Target sequence (a heavy-metal-associated domain-containing protein from Microbacteriaceae, possibly one domain of it): MQTQFTIAGMHCAHCEGRIQREVGAIEGVSEVSSDYRTGIVIVTSAKTVPTVAFAAAVDEAGYDLLDV

Starting binder sequence (a nanobody): QVQLVESGGGLVQAGGSLRLSCAASGATASLRIITWFRQAPGKEREFVAAVLLRSGFTTYLPSVKGRFTISRDNAKNTVYLQMSSLKPEDTAVYYCGGARRARGDEVEDYDYWGQGTQVTVSS

Predicted structure:
């Protein structure tokens, strides 16, 4: 399944590594695609991931979750 | 080394309002998230609402969204749960949980717990 959300504060391509690592570490996540220009993150997962887990990963990476 | 204390529970009629408080003390600079859970008789503890303390991001259990509002006062190290349009199914012991790292919406994701405050909604 795929989940899409938008983050704020990611302004360069190297910044995507932190998001991909933190979101990719969530249990059940198999793929993370991100675009620093739009702030859009698309997550492929084997199960439903609760919103607070996405928010937690984004916060750990140093950014703000805008919506899910 | 973080202590959480809930307050504000009580008995209220359906349609009424209550404001719960979660006061944090001790090494509070280490907290990243405070979350309200509730436990109704015979049920498991259920996520209600969370706030990330750095960003202010909030999220809610779908059944309470629009009726409950979580907020923070970082100066007082206190998180509030404003409950409105209360229903009998909201009857539960409400707990605040805190964590040094935000992880998820499960009880196991939280490091610190208060003792709980009873909310009873009568019809």
């Amino acid at each position: 399944m795929q989940t899409q959300f938008t983050i704020a504060g990611m302004h360069c391509a190297h910044c995507e590594g932190r998001i991909q690592r933190e979101v990719g570490a969530i249990e059940g996540v198999s793929e993370v695609s991100s675009d620093y220009r739009t702030g859009i993150v698309i997550v492929t997962s084997a199960k439903t991931v609760p919103t607070v887990a996405f928010a937690a990963a984004v916060d750990e990476a140093g950014y703000d979750l805008l919506d899910v | 080394q973080v202590q959480l204390v809930e307050s504000g529970g009580g008995l209220v009629q359906a349609g009424g309002s209550l404001r719960l408080s979660c006061a944090a003390s001790g090494a509070t600079a280490s907290l990243r998230i405070i979350t309200w859970f509730r436990q109704a008789p015979g049920k498991e503890r259920e996520f209600v609402a969370a706030v990330l303390l750095r960003s202010g991001f909030t999220t809610y259990l779908p059944s309470v969204k629009g009726r409950f509002t979580i907020s923070r006062d970082n100066a007082k190290n206190t998180v509030y749960l404003q409950m409105s349009s209360l229903k009998p199914e909201d009857t539960a012991v409400y707990y605040c949980g805190g964590a040094r790292r935000a992880r998820g919406d499960e009880v196991e994701d939280y490091d610190y717990w208060g003792q709980g405050t009873q909310v009873t909604v009568s019809s």

The site was a largely helical surface of the target, hydrophobic around Val52, Ala55 and Ala56 and acidic at Glu22, Asp59, Glu60 and Asp64. In the starting complex, binder Leu52, Phe57 and Thr59 in CDR2, with Ala102 and Asp105 in CDR3, covered the hydrophobic patch. Binder Arg32, Arg54 and Arg101 formed salt bridges with the acidic residues. Numbering is sequential along each chain and follows no antibody scheme.

Nothing was measured: all structures and effects on binding were computed predictions. In each round, a script introduced mutations into the baseline, the best design up to that point.

## Round 1: A102V

Binder Ala102, in CDR3, rested against target Ala56. With valine there, the design ranked higher and became the baseline.

Val102 reached target Val52 as well as Ala56, probably covering the hydrophobic patch more fully. The pose also shifted, bringing binder Ile33 onto target Val52, and binder Arg54 replaced Arg32 in the salt bridge to target Glu60.

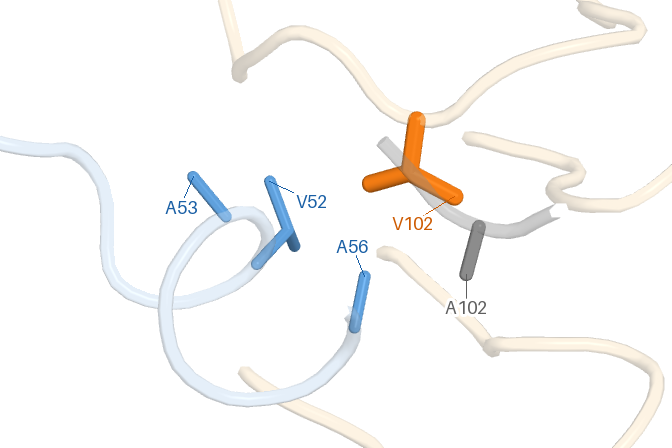
A102V beside target Val52, Ala53 and Ala56, with the old side chain in gray, the new one in orange and target residues in blue. Throughout, dashed lines are the polar contacts of just the one model drawn; the discussion ignores those that don't recur across predictions.

## Round 2: L52K

Binder Leu52, in CDR2, lay against target Ala55 and Ala56. Lysine was predicted to destabilize the complex severely and was discarded. The variant could not be placed reliably on the target, plausibly because burying a charge against these nonpolar side chains is costly.

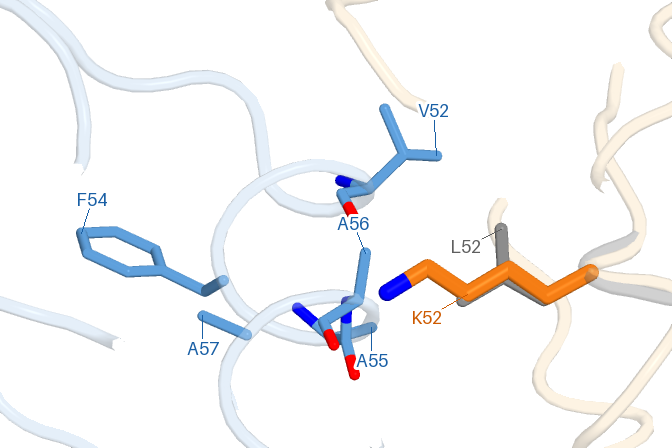
L52K laid onto the baseline pose, near target Val52, Ala55 and Ala56.

## Round 3: R32Q, R103A and E108G

Binder Arg32 in CDR1 and Glu108 in CDR3 had no consistent target contact, while Arg103 in CDR3 grazed target Pro50 and Ala53. Together, the mutations left predicted binding about the same, and none was kept.

Gln32 packed against target Ala56 and hydrogen-bonded to its backbone and to target Asp59. Binder Ala103 only brushed target Ala53, and Gly108 stayed clear. As the pose shifted, binder Ile33 left target Val52, and binder Leu52 and Arg54 changed partners, so gains and losses may have cancelled.

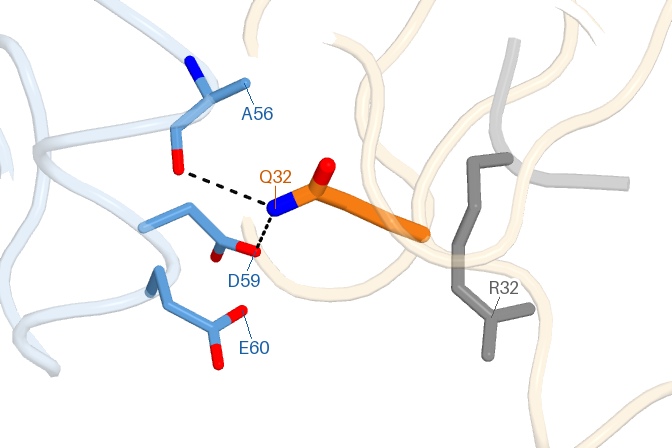
R32Q with target Ala56, Asp59 and Glu60.

## Round 4: L52V, R103A and E108G

The same CDR3 mutations were paired with valine in place of binder Leu52, which contacted target Ala55 and Ala56. The result was a large predicted gain, and all three mutations entered the baseline.

Binder Val52 sat against target Ala55 and Asp59, while binder Ala103 skimmed the helix and Gly108 made no steady contact. In the shifted pose, binder Arg32 formed salt bridges with target Asp59 and Glu60, and binder Ile33 moved from target Val52 to Ala56. Binder Arg54 released target Glu60, and binder Val102 eased off target Val52. The contrast with round 3 suggested that a shorter side chain at binder position 52 seated the helix better, although L52V was never tested alone.

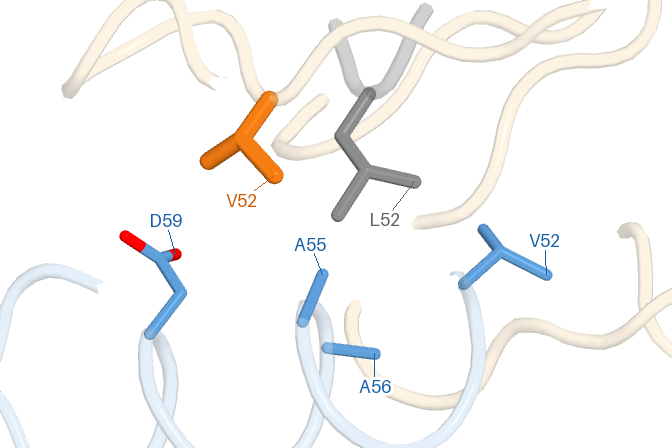
Binder L52V with target Val52, Ala55, Ala56 and Asp59.

## Round 5: D105W

Tryptophan replaced binder Asp105, a CDR3 residue lying against target Pro50. The variant ranked far lower and was dropped. No dependable pose emerged. Aromatic rings often stack well on proline, but this position probably lacked room for an indole.

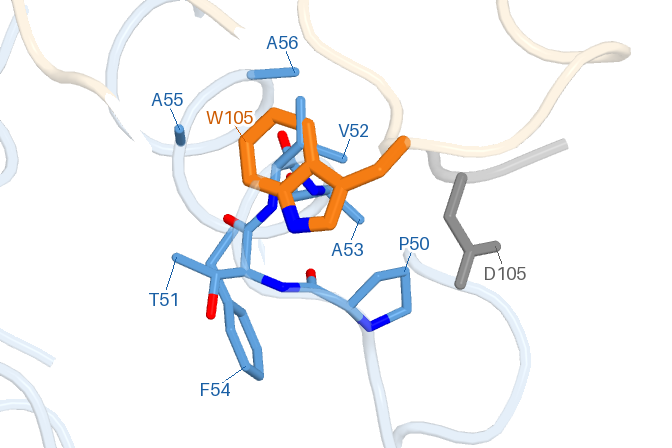
D105W superimposed on the baseline pose, near target Pro50, Thr51, Val52 and Ala53.

## Round 6: I33F

Binder Ile33, in CDR1, contacted target Ala56. The modelled interaction got weaker with phenylalanine, so isoleucine stayed.

The ring touched target Asp59 as well as Ala56, but binder Arg101 no longer packed against target Glu60. The added bulk may have disturbed neighboring packing by more than it contributed.

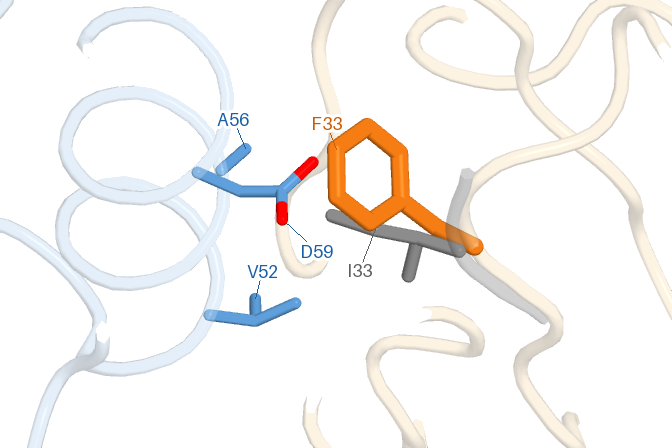
I33F with target Val52, Ala56 and Asp59.

## Round 7: R54V, G104D and D105E

Binder Arg54, in CDR2, formed salt bridges with target Asp59 and Asp64 and a hydrogen bond to the backbone of target Tyr63. In CDR3, Gly104 lightly touched target Pro50, Val52 and Ala53, and Asp105 leaned on that proline. Predicted binding was much weaker with the three mutations, and the baseline held.

The complex had no reliable pose. Removing a cation and adding an anion probably suited the acidic target poorly, but the individual effects could not be separated.

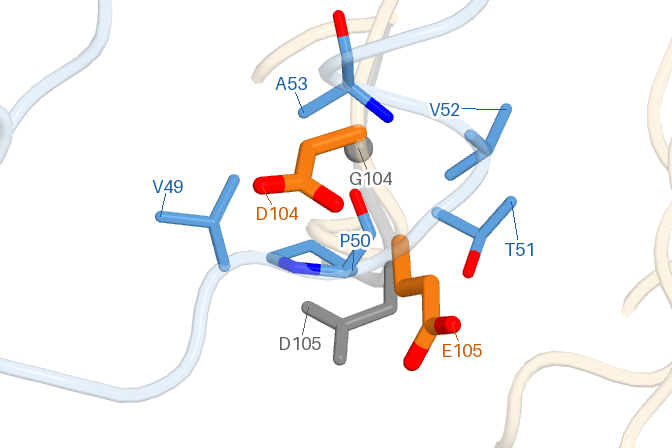
G104D and D105E laid onto the baseline pose, near target Pro50, Val52 and Ala53.

## Round 8: G104L

Binder Gly104, in glancing contact with target Pro50, Val52 and Ala53, was changed to leucine. A large predicted loss followed, and glycine was retained.

Leu104 hardly engaged target Val52 and Ala53. Binder Phe47 and Ala50 came away from target Val52, and binder Arg101 from target Glu60, although binder Ile33 and Arg54 gained some packing. The loop may need the small size or backbone freedom of glycine.

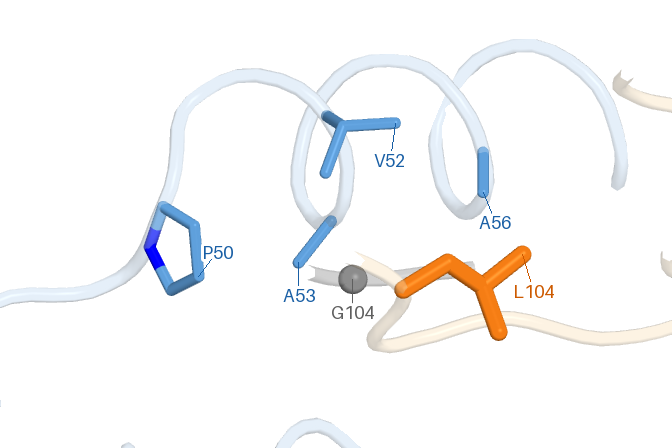
G104L with target Pro50, Val52, Ala53 and Ala56.

## Round 9: F57W

Binder Phe57, in CDR2, nestled against target Thr51, Ala55 and Leu65. The tryptophan variant ranked much lower and was set aside.

Trp57 kept those partners and added target Val52, while binder Thr59 lost its packing against target Thr51 and Val52. The larger ring appeared to crowd its neighbor off the surface.

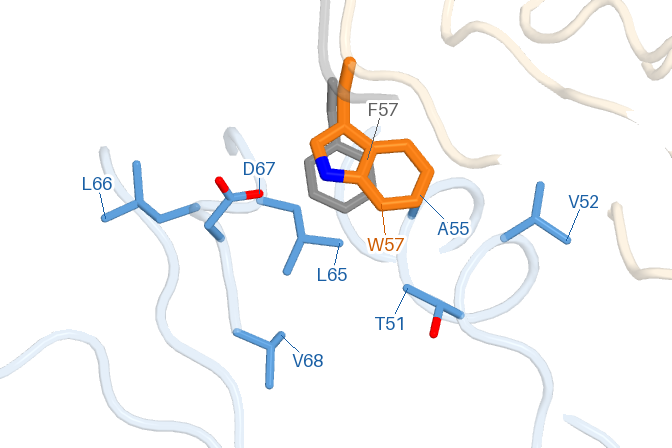
F57W with target Thr51, Val52, Ala55 and Leu65.

## Round 10: R32N

Binder Arg32 was salt-bridged to target Asp59 and Glu60. Asparagine was predicted to destabilize the complex and was not kept.

Asn32 hydrogen-bonded to target Glu60, and binder Ile33 gained contact with target Val52. The short amide probably recovered too little to offset the lost salt bridges.

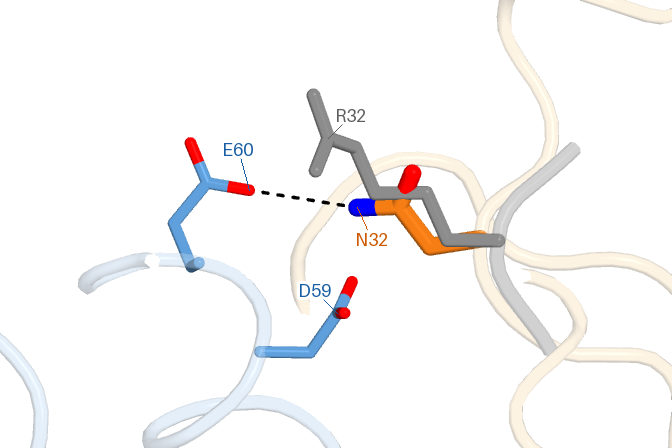
R32N with target Asp59 and Glu60.

## Round 11: D105N

Binder Asp105, against target Pro50, was exchanged for its neutral counterpart, asparagine. The modelled interaction was essentially unchanged, and aspartate remained. Asn105 made the same contact, suggesting that size and shape mattered more here than charge.

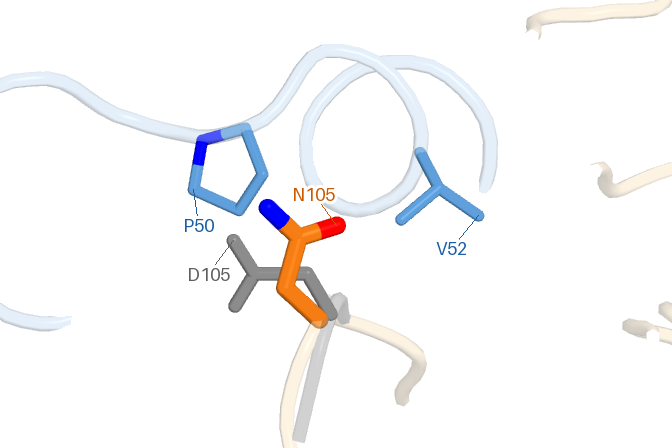
D105N with target Pro50 and Val52.

## Round 12: D105F

Phenylalanine was next substituted for binder Asp105 beside target Pro50. Predicted binding became far weaker, and the mutation was rejected. As with tryptophan, the pose was uncertain, consistent with a position that accepted a compact polar residue but had no space for a ring.

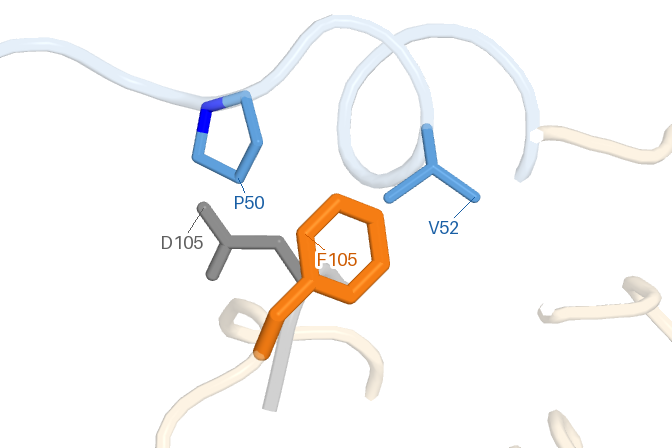
D105F overlaid on the baseline pose, near target Pro50 and Val52.

## Round 13: S55N

Binder Ser55, in CDR2, touched target Asp64. The asparagine variant ranked about level with the baseline and was not adopted. Asn55 kept the contact and added a hydrogen bond to target Asp64. That bond may simply have replaced similar bonds to water.

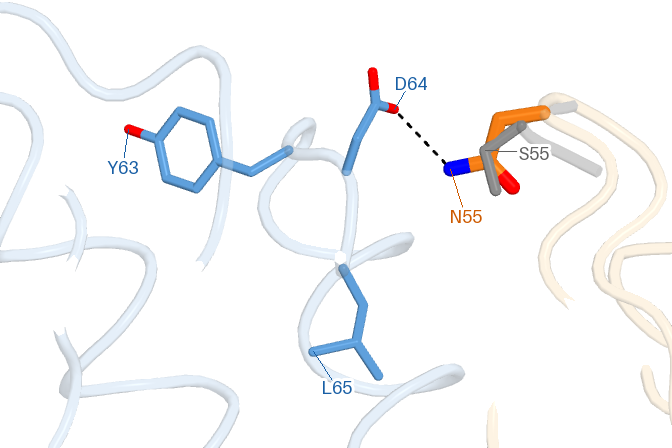
S55N with target Tyr63, Asp64 and Leu65.

## Round 14: R32Q

Glutamine replaced binder Arg32, which paired with target Asp59 and Glu60, this time with no other mutation. This gave a predicted gain and a new baseline.

As in round 3, Gln32 lay against target Ala56 and hydrogen-bonded to its backbone and to target Asp59. Target Val52 gained packing from binder Ile33 and lost it from binder Ala50. Being one methylene longer than asparagine probably let glutamine reach the helix backbone, in a fit that outweighed the arginine salt bridges.

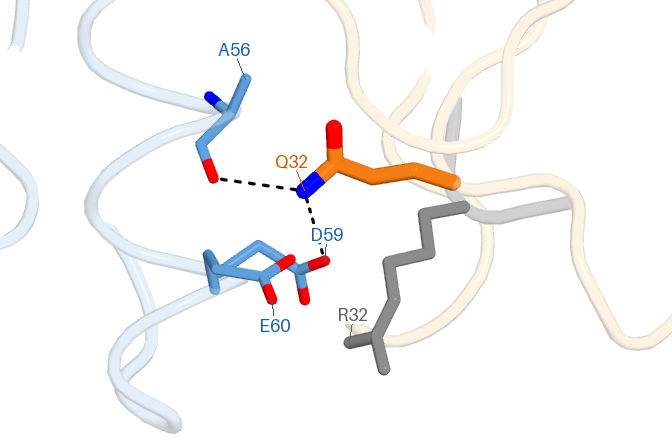
R32Q beside target Ala56, Asp59 and Glu60.

## Round 15: V52N

Binder Val52 rested against target Asp59. With asparagine, the modelled interaction got far weaker, and valine was kept. No trustworthy pose was obtained. Because asparagine is close to valine in size, polarity was the likelier cause, in line with the lysine result.

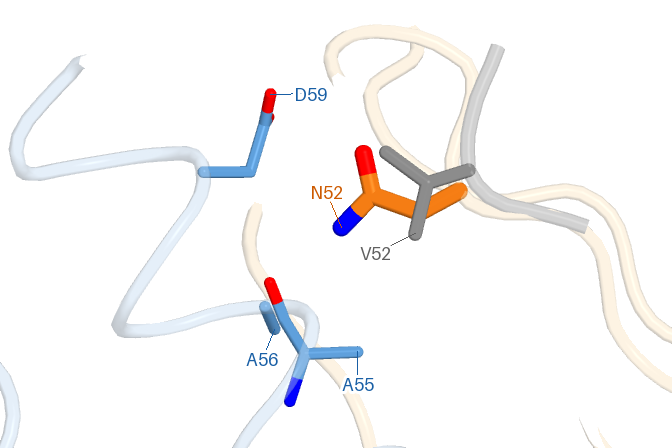
Binder V52N laid onto the baseline pose, near target Ala55, Ala56 and Asp59.

## Round 16: R101I

Binder Arg101, in CDR3, formed a salt bridge with target Glu22 and packed along target Glu60. Isoleucine caused a large predicted loss and was discarded.

Ile101 only grazed target Ala56 and Glu60. It apparently lacked both the reach and the positive charge needed at this acidic edge.

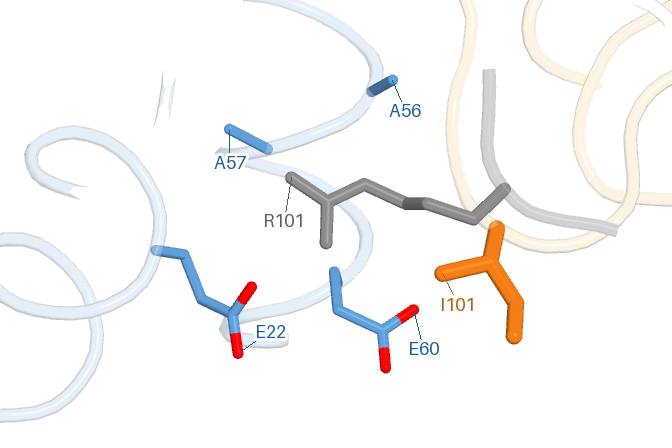
R101I with target Glu22, Ala56 and Glu60.

## Round 17: I33L, V52M and G104D

Binder Ile33 contacted target Val52 and Ala56, binder Val52 met target Asp59, and binder Gly104 skimmed target Pro50, Val52 and Ala53. The triple variant ranked far lower, leaving the baseline in place.

Leu33 kept only a faint contact with target Val52, Met52 lay against target Ala55 and Ala56, and Asp104 engaged the target no more than glycine had. Poorer packing at binder position 33, extra length at 52 or loss of the glycine could each have contributed.

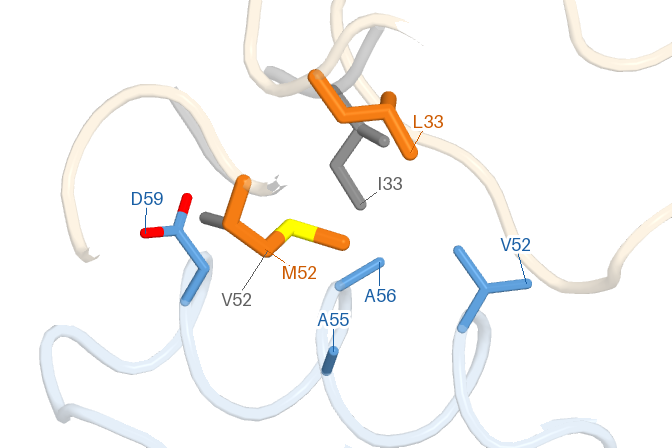
Binder V52M and I33L with target Val52, Ala55, Ala56 and Asp59.

## Round 18: A50I

Binder Ala50, in CDR2, made marginal contact with target Val52. Isoleucine was predicted to destabilize the complex greatly and was dropped. The variant had no well-defined pose, so contacts could not explain the result. The space may have been too tight for a branched side chain.

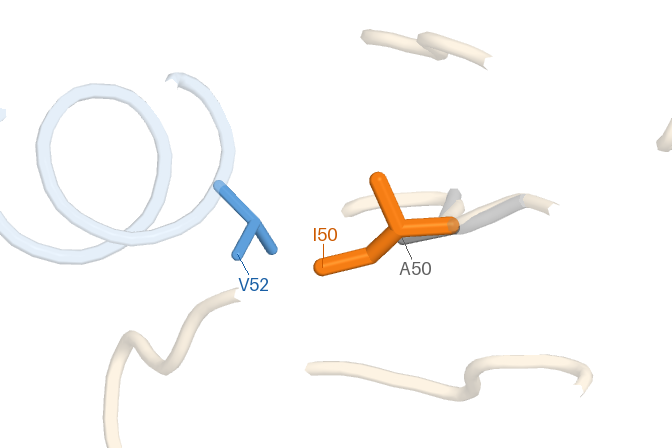
A50I superimposed on the baseline pose, next to target Val52.

## Round 19: V102M

Binder Val102 now touched target Val52 and Ala56 only lightly. Predicted binding was weaker with methionine, and valine stayed.

Met102 reached target Ala57. Binder Gln32, Ala50 and Val52 gained packing, while binder Ile33 lost its contact with target Val52. These changes did not clearly explain the loss, though ordering a long, flexible side chain may have carried a cost.

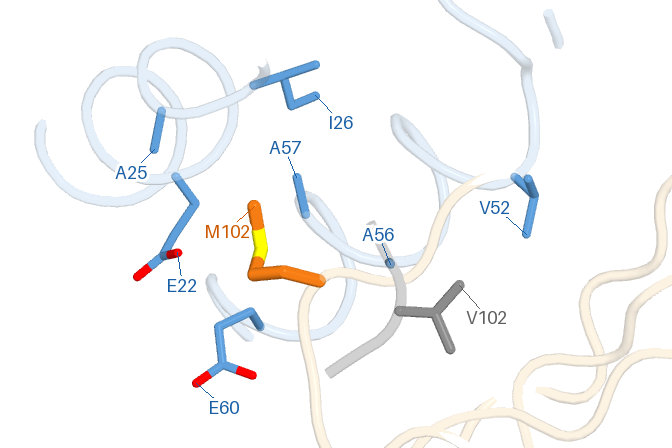
V102M with target Val52, Ala56, Ala57 and Glu60.

## Final design

The best design overall came from round 14. It carried R32Q, L52V, A102V, R103A and E108G, ranked far higher than the starting nanobody and had a confidently predicted interface.

Final binder sequence: QVQLVESGGGLVQAGGSLRLSCAASGATASLQIITWFRQAPGKEREFVAAVVLRSGFTTYLPSVKGRFTISRDNAKNTVYLQMSSLKPEDTAVYYCGGARRVAGDEVGDYDYWGQGTQVTVSS

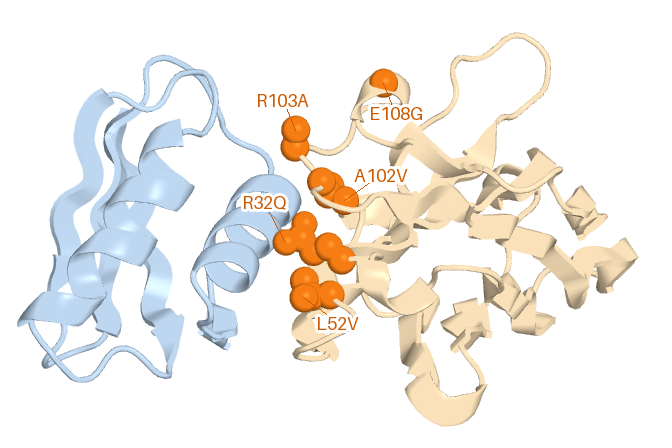
The whole final complex, with the target in pale blue, the binder in pale orange and side chains that differ from the start as orange spheres.

## What the predictions favored

Over the target helix, the predictions favored closely sized nonpolar side chains. In the binder these were Ile33 against target Val52 and Ala56, Phe57 against target Thr51, Ala55 and Leu65, and valines at positions 52 and 102, the former gained together with R103A and E108G. Binder Thr59 and framework Phe47 also covered target Val52 but were never varied.

At the acidic border, the preferred designs had binder Arg101 facing target Glu22 and binder Arg54 facing target Asp59 and Asp64, although Arg54 was only replaced alongside other mutations. Positive charge was not preferred everywhere: at binder position 32, a glutamine able to reach the target Ala56 backbone ranked above arginine, which ranked above asparagine.

The predictions disfavored polar or charged residues at binder position 52, aromatic rings at 33 and 105, and enlargement of binder Ala50, Phe57, Val102 or Gly104. Light contact did not imply spare room. Near target Pro50 and Val52, the favored binder stayed compact, with alanine at 50, glycine at 104 and aspartate or asparagine at 105.